Target: glutaredoxin domain-containing protein from the Terrabacteria group.

Target sequence (residues cited without a prefix): MTQDRGASLGLSEGIIIYGTDWCPDCIRARRFLDRNKVAYTWIDTDKDRLAEAFVRHSNNGKRIVPTILFPDGTILAEPSDQALAEKLELPE

Starting antibody Fv (heavy chain H:, light chain L:, each numbered sequentially): VH: EVQLVQSGAEVKKPGASVKVSCKASGYTFTDYMIHWVRQAPGQGLEWIGGILASEDETFYRRKFQGRVTMTADTSTSTVYMELSSLRSEDTAVYYCARAPSKNTPAFGYWGQGTLVTVSS VL: DVQVTQSPSSLSASVGDRVTITCRSSQSDNGYVYSLLLSWYLHKPGKAPQLLIYEASNRASGVPDRFSGSGSGTDFTLTISSLQPEDFATYYCQQLDSYPWTFGQGTKVEIK

The predicted pose of the binder on its target:
């Protein structure tokens, strides 16, 4: 395998994307992370009402997707690719 | 003003293919999915699938998988839906549609519709 | 797939009548799901469908106040408080909680 399984996957185990399949920004965020080889957990809020409630709690009662939880506890809602790159210290 | 303008009516023989276009204007094309919905004569509305052009991501209803292909041309802000192996049951008006906003799951903007007739 | 069933399939009414149409989805996934992802459309032959209500109860832009939506979970209602001549059409609900997105069978509202 060309990927270092332990180092790559272990470093990324805290990133969680809450979102839906119908959301263009959710698709864009996942594609950005995938092409930069950043691992994450995907949670479909249309199929998990506790996750949907977390999203609303994190966004003043509004369902805003994607909502991304980072290992340091930071939450980004609807981040651009640039905001994700900055948060993850990736090249633009 | 958001507009979705579709290609004109088509008449096809069984077994042929049809490709319907949907040209978008008045918004950032790559920010939204375009969906396709059809209505056969005397029948209800049926969702076919959708595409997010910026990521070339497609979603097809299972009944159409293997027969439908959705593509996009971002340079012309145009989505295409191609349906192959046409049957008489595929006679319908085909609509493209877009959500009213990024976080609202609904179809708020619709094309004018394209009649596809499949007859011997 | 989530099935969506409308009731009634057709009705006859007069201008000024109160009309109520119901939509029931077959289930919410996971048993704990609180769902508001249901939309209502008006459709006339030869025209594109028109969004009336999104997320169960929000009127779309330009939709008159006589249209209202309510419900959550599996049971939803569209109400037209005072039917107008332009409201004779077929009405569809659509669930958007889970893929594939499905429409109800339609309710045709005809002039009495």
């Amino acid at each position: 395998m060309t990927q270092d399984r332990g180092a790559s996957l272990g470093l990324s185990e805290g990133i969680i994307i809450y979102g839906t399949d119908w959301c263009p920004d959710c698709i864009r965020a996942r594609r950005f992370l995938d092409r930069n080889k950043v691992a994450y957990t995907w949670i479909d809020t249309d199929k998990d009402r506790l996750a949907e409630a977390f999203v609303r709690h994190s966004n003043n009662g509004k369902r805003i997707v994607p909502t991304i939880l980072f290992p340091d506890g930071t939450i980004l809602a609807e981040p651009s690719d640039q905001a994700l790159a900055e948060k993850l210290e990736l090249p633009e | 003003e958001v507009q979705l303008v579709q290609s004109g009516a088509e008449v096809k023989k069984p077994g042929a293919s049809v490709k319907v276009s949907c040209k978008a204007s008045g918004y950032t094309f790559t920010d939204y999915m375009i969906h396709w919905v059809r209505q056969a004569p005397g029948q209800g509305l049926e969702w076919i699938g959708g595409i997010l052009a910026s990521e070339d991501e497609t979603f097809y209803r299972r009944k159409f998988q293997g027969r439908v292909t959705m593509t996009a041309d971002t340079s012309t802000s145009t989505v295409y839906m191609e349906l192959s192996s046409l049957r008489s049951e595929d006679t319908a008006v085909y609509y493209c549609a877009r959500a009213p906003s990024k976080n609202t799951p609904a179809f708020g903007y619709w094309g004018q519709g394209t009649l596809v007739t499949v007859s011997s | 797939d989530v099935q969506v069933t409308q009731s009634p399939s057709s009705l006859s009414a007069s201008v000024g009548d109160r009309v109520t149409i119901t939509c029931r989805s077959s289930q919410s996934d996971n048993g704990y799901v609180y769902s508001l992802l249901l939309s209502w459309y008006l459709h006339k032959p030869g025209k594109a469908p028109q969004l009336l209500i999104y997320e169960a109860s929000n009127r779309a832009s330009g939709v008159p106040d006589r249209f209202s939506g309510s419900g959550s979970g599996t049971d939803f209602t569209l109400t037209i408080s005072s039917l107008q001549p332009e409201d004779f059409a077929t009405y569809y609900c659509q669930q958007l909680d889970s893929y594939p997105w499905t429409f109800g069978q339609g309710t045709k509202v005809e002039i009495k």

All structures and binding effects here are computed predictions, and none has been checked by experiment.

## Variant 1: lysine in CDR-H3

What happens when H:K102I replaces a positive charge with a branched hydrocarbon?

Prediction: Binding is greatly reduced in silico relative to the starting design, which remains the current lead. H:K102 forms a salt bridge with target D25, although it also lies near the like-charged R28. The isoleucine variant cannot be placed reliably on the target, which suggests that the salt bridge is worth more than the repulsion costs.

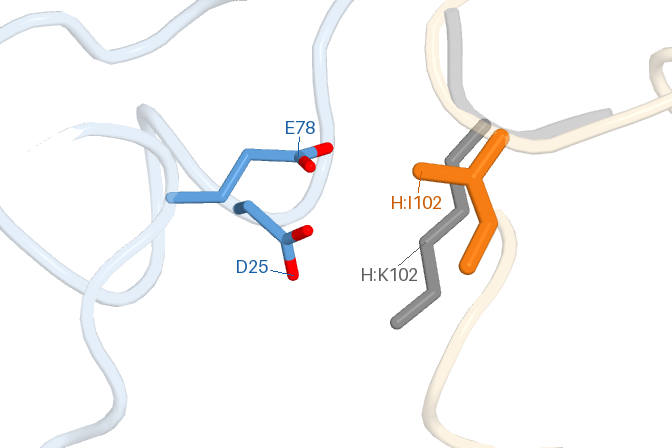
H:K102I laid onto the earlier pose near D25 and E78, with the old side chain gray, the new one orange and target residues blue. Each close-up shows one of several predicted models, with close polar atoms joined by dashes; only those that persist from model to model count as bonds in the text.

## Variant 2: asparagine in CDR-L1

Does L:N30L, a swap from polar to hydrophobic, make a difference?

Prediction: Predicted binding is essentially unchanged. Neither asparagine nor leucine keeps a consistent contact with the target, so the change in polarity probably has little to act on. The mutation is not kept.

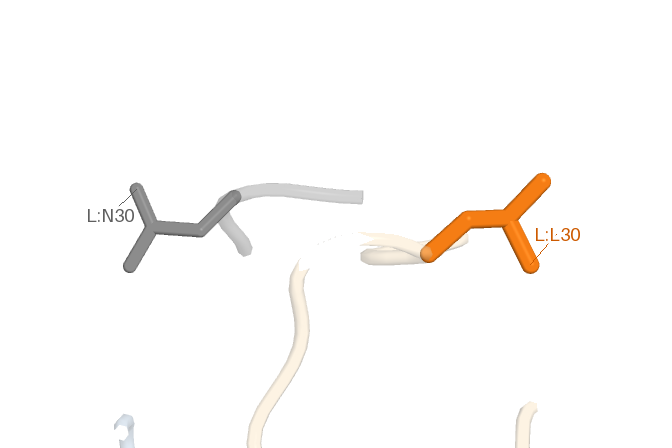
L:N30L, with the old binder laid onto the new pose and no target residue near enough to draw.

## Variant 3: a ring in CDR-L1

How does the design respond when L:Y32L exchanges an aromatic ring for an aliphatic chain?

Prediction: It ranks about level with the current lead. The tyrosine has no stable target partner, and the leucine only grazes K47. Nearby, L:Y34 gains packing against D46, to no evident benefit. L:Y32 stays.

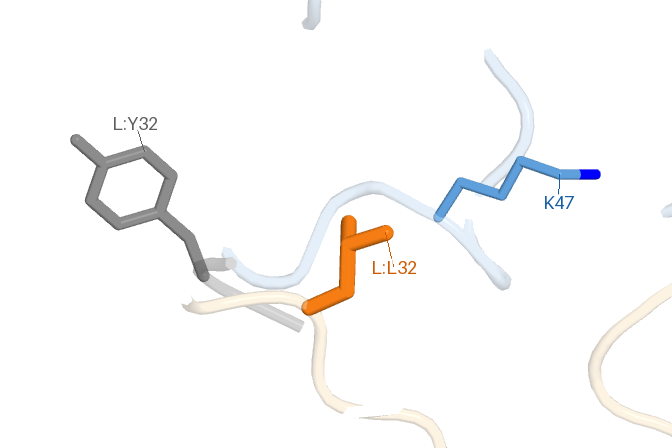
L:Y32L beside target K47, with the old binder laid onto the new pose.

## Variant 4: threonine in CDR-H3

What does the much larger side chain of H:T104W do?

Prediction: The variant underperforms in silico and is dropped. The threonine makes only light contact with target W22, and with tryptophan no dependable binding arrangement emerges. The indole may be too bulky for a spot between two contact residues, H:N103 and H:P105.

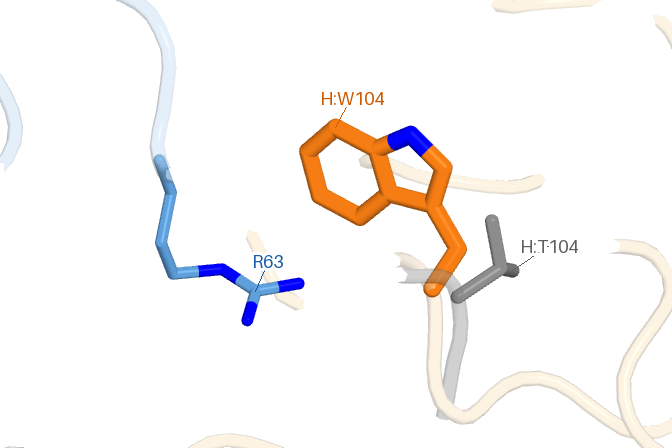
H:T104W near target R63.

## Variant 5: proline into CDR-L1

What follows when L:Y34P constrains the loop backbone?

Prediction: Predicted affinity stays about the same. The backbone of L:Y34 hydrogen-bonds to target R49, whereas proline has no lasting target contact. That bond therefore appears dispensable in this design. The current lead keeps its tyrosine.

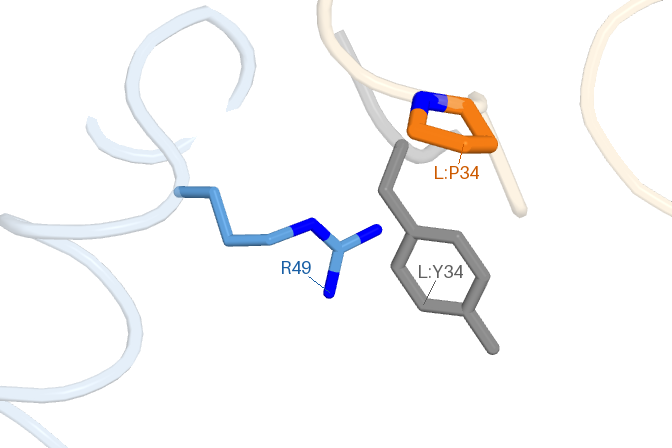
L:Y34P near target R49, with the old binder laid onto the new pose.

## Variant 6: one proline out, one in

How does H:P105E + L:Y34P fare?

Prediction: The pair ranks far worse and is discarded. In the current lead, H:P105 rests against target W22 and R63, and L:Y34 bonds to R49; the variant yields no trustworthy complex. Since L:Y34P alone is neutral, suspicion falls on H:P105E, which puts a flexible acid where a compact ring meets the target's tryptophan.

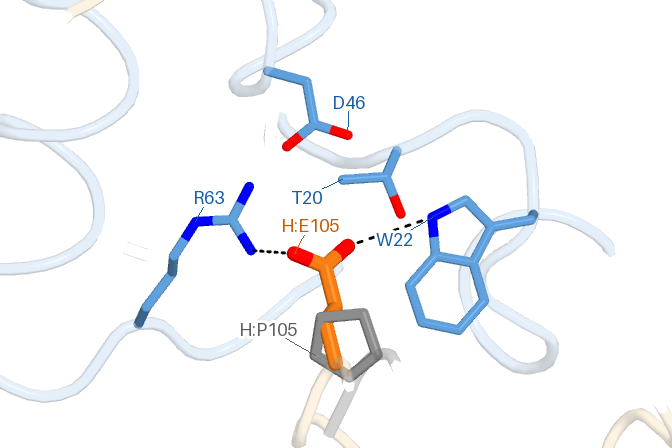
H:P105E among target T20, W22, D46 and R63.

## Variant 7: acid length in CDR-H2

H:E57D keeps the charge and removes one methylene group. Does that matter?

Prediction: Predicted affinity decreases sharply. H:E57 lies against target I27 and forms a salt bridge with R31, while the aspartate variant has no well-defined position on the target. A plausible reading is that the carboxylate needs glutamate's reach to meet R31. H:E57 is retained.

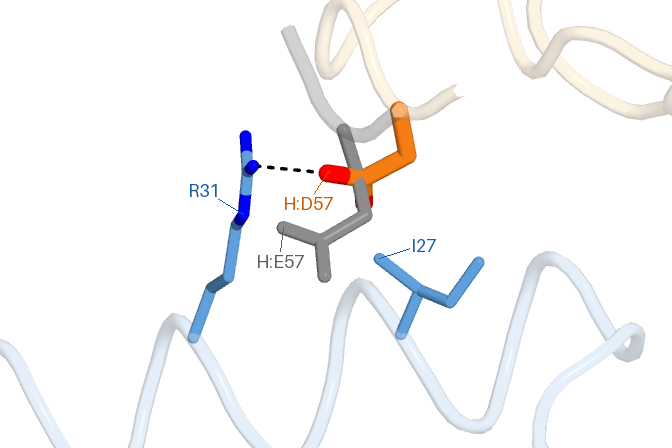
H:E57D beside target I27 and R31.

## Variant 8: serine in CDR-H2

What comes of trading a hydroxyl for an indole with H:S54W?

Prediction: This is a poorer predicted binder, and it is set aside. H:S54 hydrogen-bonds to target R28. The variant's placement is too uncertain to read contacts from, so the missing hydroxyl, the added bulk or both could be responsible.

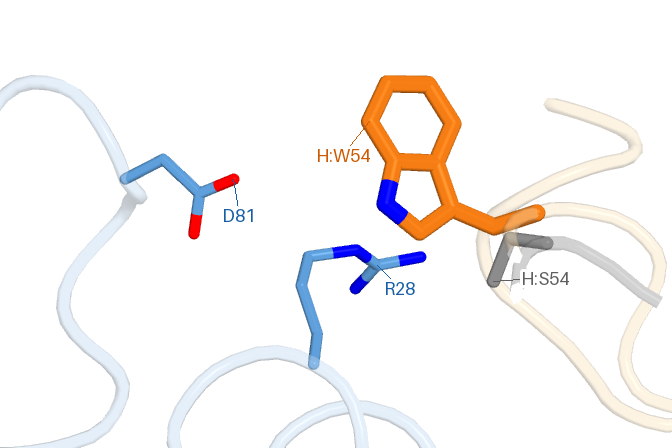
H:S54W with target R28 and D81.

## Variant 9: two light-chain leucines

Does moving the side-chain branch points with L:L37I + L:L96I have an effect?

Prediction: The variant ranks much like the current lead. L:L37 brushes target W22, D46 and R63, while isoleucine there brushes only R63. Either residue at L:96 lightly touches W22 and D46. H:N103 also loses its backbone hydrogen bond to R63, apparently at little cost. Neither mutation is adopted.

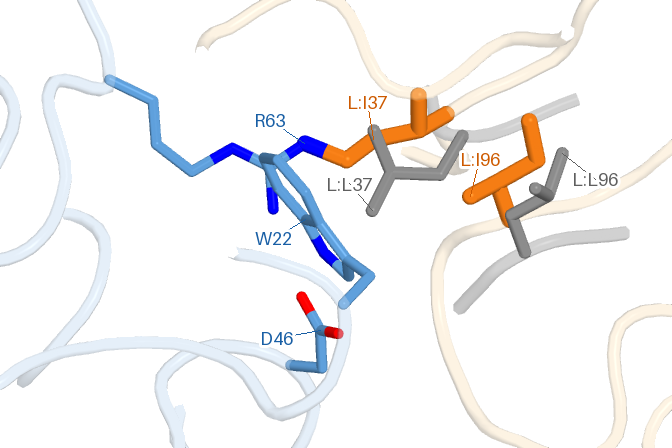
L:L37I + L:L96I near target W22, D46 and R63.

## Variant 10: CDR-H1 and CDR-H2 together

What is the result of H:T30Q + H:E57G?

Prediction: Predicted binding is much reduced, and the pair is rejected. The H:T30 backbone bonds to target R28, and H:E57 engages I27 and R31; the variant settles into no convincing pose. Glycine cannot form the salt bridge, which fits the result for H:E57D, but H:T30Q may contribute too.

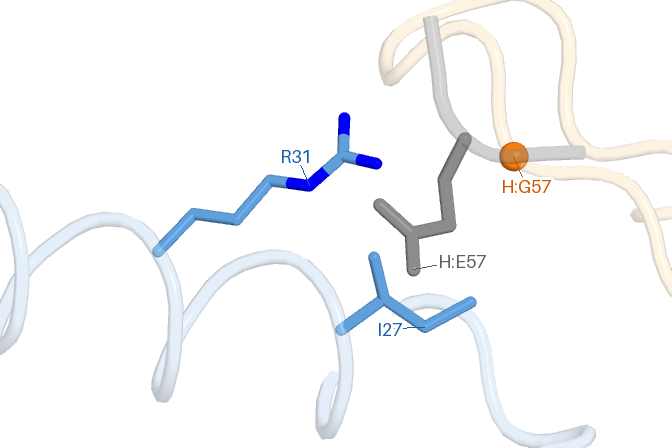
H:E57G beside target I27 and R31.

## Variant 11: asparagine in CDR-H3

How does H:N103D, an acid of nearly the same shape, compare?

Prediction: It ranks worse, so asparagine stays. H:N103 hydrogen-bonds to target E78 and the V65 backbone, and its own backbone bonds to R63. The variant's contacts cannot be assigned with confidence. Aspartate lacks the amide's hydrogen-bond donor and would face the negative E78, a likely reason for the decline.

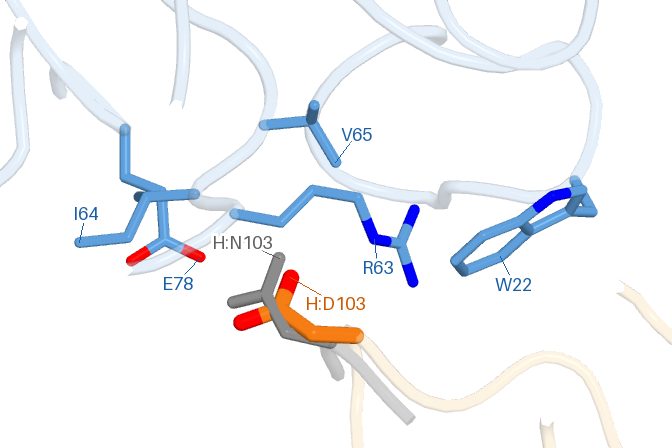
H:N103D among target W22, R63, I64, V65 and E78.

## Variant 12: shifting a charge in CDR-L3

What happens when L:D97S + L:S98D moves an aspartate one place along the loop?

Prediction: The variant outperforms the starting design in silico and becomes the current lead. Before, L:D97 only skims target D46, and L:S98 skims K47. Now L:D98 packs against K47 and forms a salt bridge with it, L:S97 lightly touches both target residues, and L:L37 gains packing against W22. Moving the acid from a like charge toward an opposite one plausibly explains the gain, though neither mutation is tested alone.

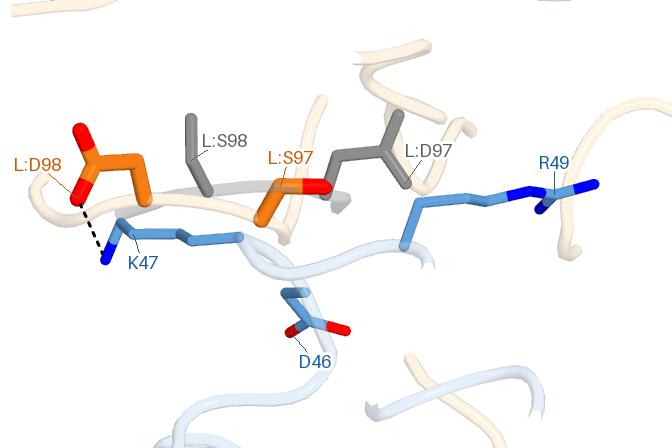
L:D97S + L:S98D near target D46, K47 and R49.

## Variant 13: proline in CDR-H3

What does H:P105E do as a single mutation in the new current lead?

Prediction: Predicted affinity decreases steeply, and proline is kept. H:P105 sits against target W22, and with glutamate the complex is again poorly defined. This mutation is thus sufficient for a large loss, perhaps because proline supplies both a nonpolar surface and a fixed loop shape.

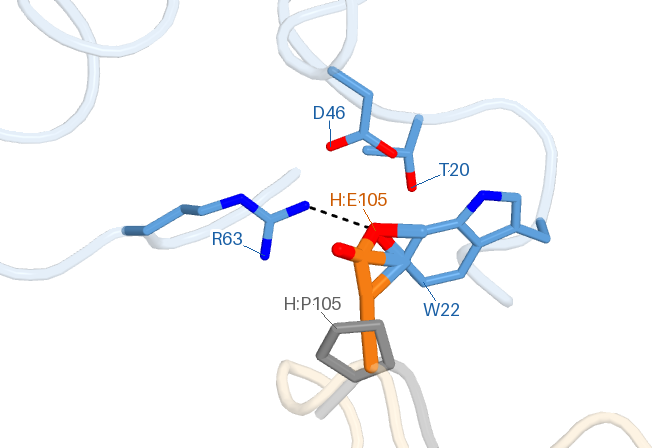
H:P105E with target T20, W22, D46 and R63.

## Variant 14: CDR-H2 and CDR-H3 together

Where does H:E55S + H:N103W rank?

Prediction: It is a far poorer predicted binder and goes no further. H:E55 lies along target I27, R28 and R31 and forms a salt bridge with R35, while H:N103 bonds to E78 and the V65 backbone. No reliable pose is found for the variant. Serine removes charge and reach, and tryptophan may crowd a polar site, but their effects cannot be separated.

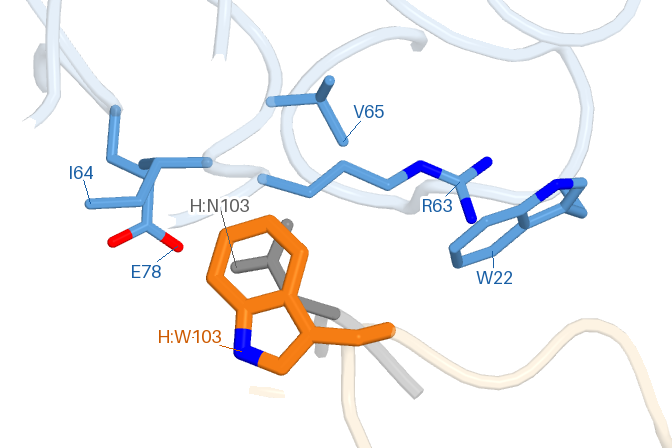
H:N103W among target W22, R63, I64, V65 and E78.

## Variant 15: the CDR-H3 lysine revisited

How does H:K102I behave with the CDR-L3 mutations in place?

Prediction: It underperforms the current lead in silico. This time a pose is available, in which the salt bridge to target D25 gives way to a glancing isoleucine contact. H:N103 picks up packing and a hydrogen bond with D25, but these apparently do not replace the charge pair. The lysine stays.

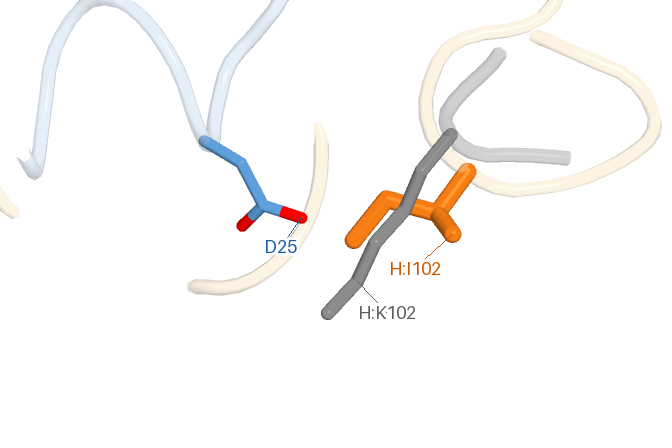
H:K102I beside target D25.

## Variant 16: two positions in CDR-H1

What does H:D31R + H:M33V bring?

Prediction: Predicted binding is reduced, and both mutations are left behind. H:D31 grazes target P24, and arginine grazes R28 as well. H:M33 lightly touches W22, P24 and I27, while valine reaches only the last two. Repulsion from R28 or looser packing is possible, but such faint contacts do not settle the cause.

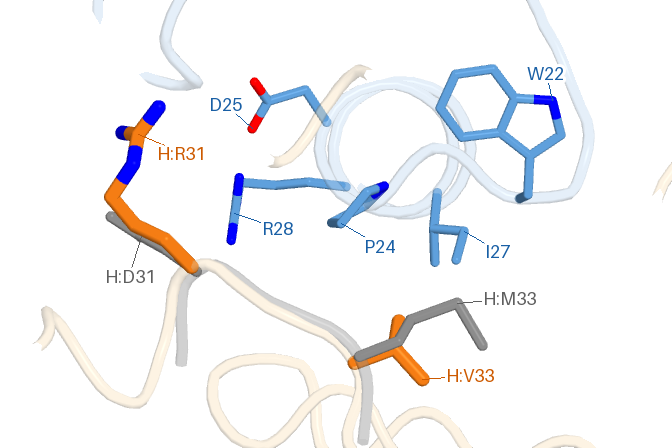
H:D31R + H:M33V near target W22, P24, D25, I27 and R28.

## Variant 17: an acid into CDR-L1

What happens when L:L37D puts a charge in place of a hydrophobic side chain?

Prediction: Predicted affinity increases, making this variant the current lead. Leucine packs against target W22 and D46, whereas aspartate forms a salt bridge with R63. The new acid also lies near the like-charged D46, and L:D98 loses its packing against K47. The R63 pairing seems to outweigh these costs, and it is something the uncharged isoleucine tried earlier cannot offer.

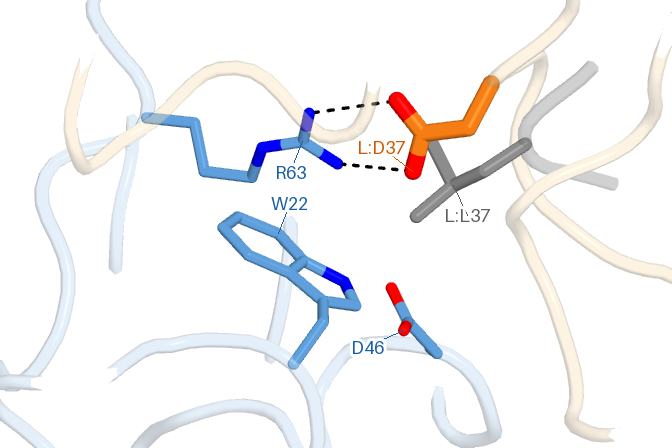
L:L37D among target W22, D46 and R63.

## Variant 18: an aromatic swap in CDR-L3

How does L:W101Y, a phenol for an indole, perform?

Prediction: It is a better predicted binder, and the mutation is kept. Both rings pack against target W22, but tyrosine also hydrogen-bonds to that residue's backbone. Further hydrogen bonds appear from L:D37 to W22 and from L:Y99 to the D21 backbone, while H:E57 loses its packing against I27. The gain probably comes from adding polar contacts while preserving the aromatic one.

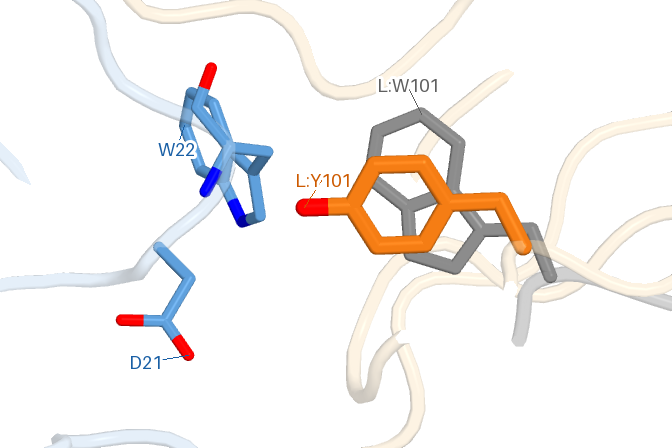
L:W101Y beside target D21 and W22.

## The final design

The best design overall carries L:L37D + L:D97S + L:S98D + L:W101Y, with the heavy chain unchanged. It ranks far better than the start, and its interface is predicted with moderate confidence.

Final sequence: VH: EVQLVQSGAEVKKPGASVKVSCKASGYTFTDYMIHWVRQAPGQGLEWIGGILASEDETFYRRKFQGRVTMTADTSTSTVYMELSSLRSEDTAVYYCARAPSKNTPAFGYWGQGTLVTVSS VL: DVQVTQSPSSLSASVGDRVTITCRSSQSDNGYVYSLDLSWYLHKPGKAPQLLIYEASNRASGVPDRFSGSGSGTDFTLTISSLQPEDFATYYCQQLSDYPYTFGQGTKVEIK

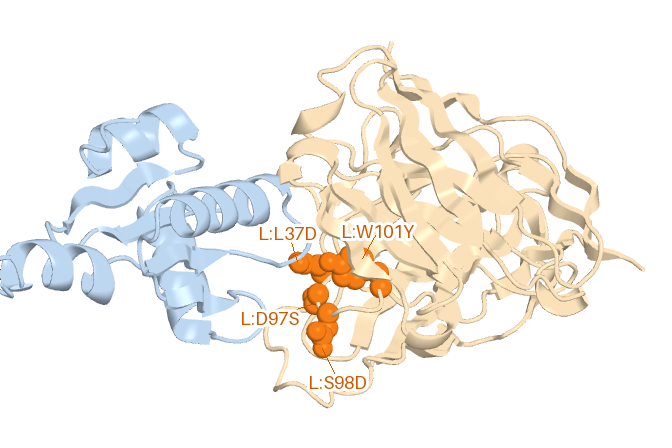
The whole final complex, with the target pale blue, the binder pale orange and side chains that differ from the start as orange spheres.

## What this target wants

The predictions favor matched charges. On the heavy chain, glutamates H:E55 and H:E57 meet target R35 and R31, and H:K102 meets D25. On the light chain, L:D37 and L:E55 pair with R63, and L:D98 with K47.

They also favor close packing supported by hydrogen bonds. Target W22 is held by the compact H:P105 and the aromatic, hydroxyl-bearing L:Y101, while hydrophobic H:L52 and H:F59 cover I27. The neutral amide of H:N103 suits E78 and the V65 backbone. In the final model, L:Y34 and L:S35 add backbone bonds to D46, and L:Y99 engages D21.

The predictions argue against shortening H:E57, replacing H:K102 with a hydrophobe, placing acids at H:103 or H:105, and putting tryptophan at H:54 or H:104. Leucine at the peripheral L:30 or L:32 offers no computed gain. The favored changes instead give light-chain side chains a specific salt-bridge or hydrogen-bond partner on the target.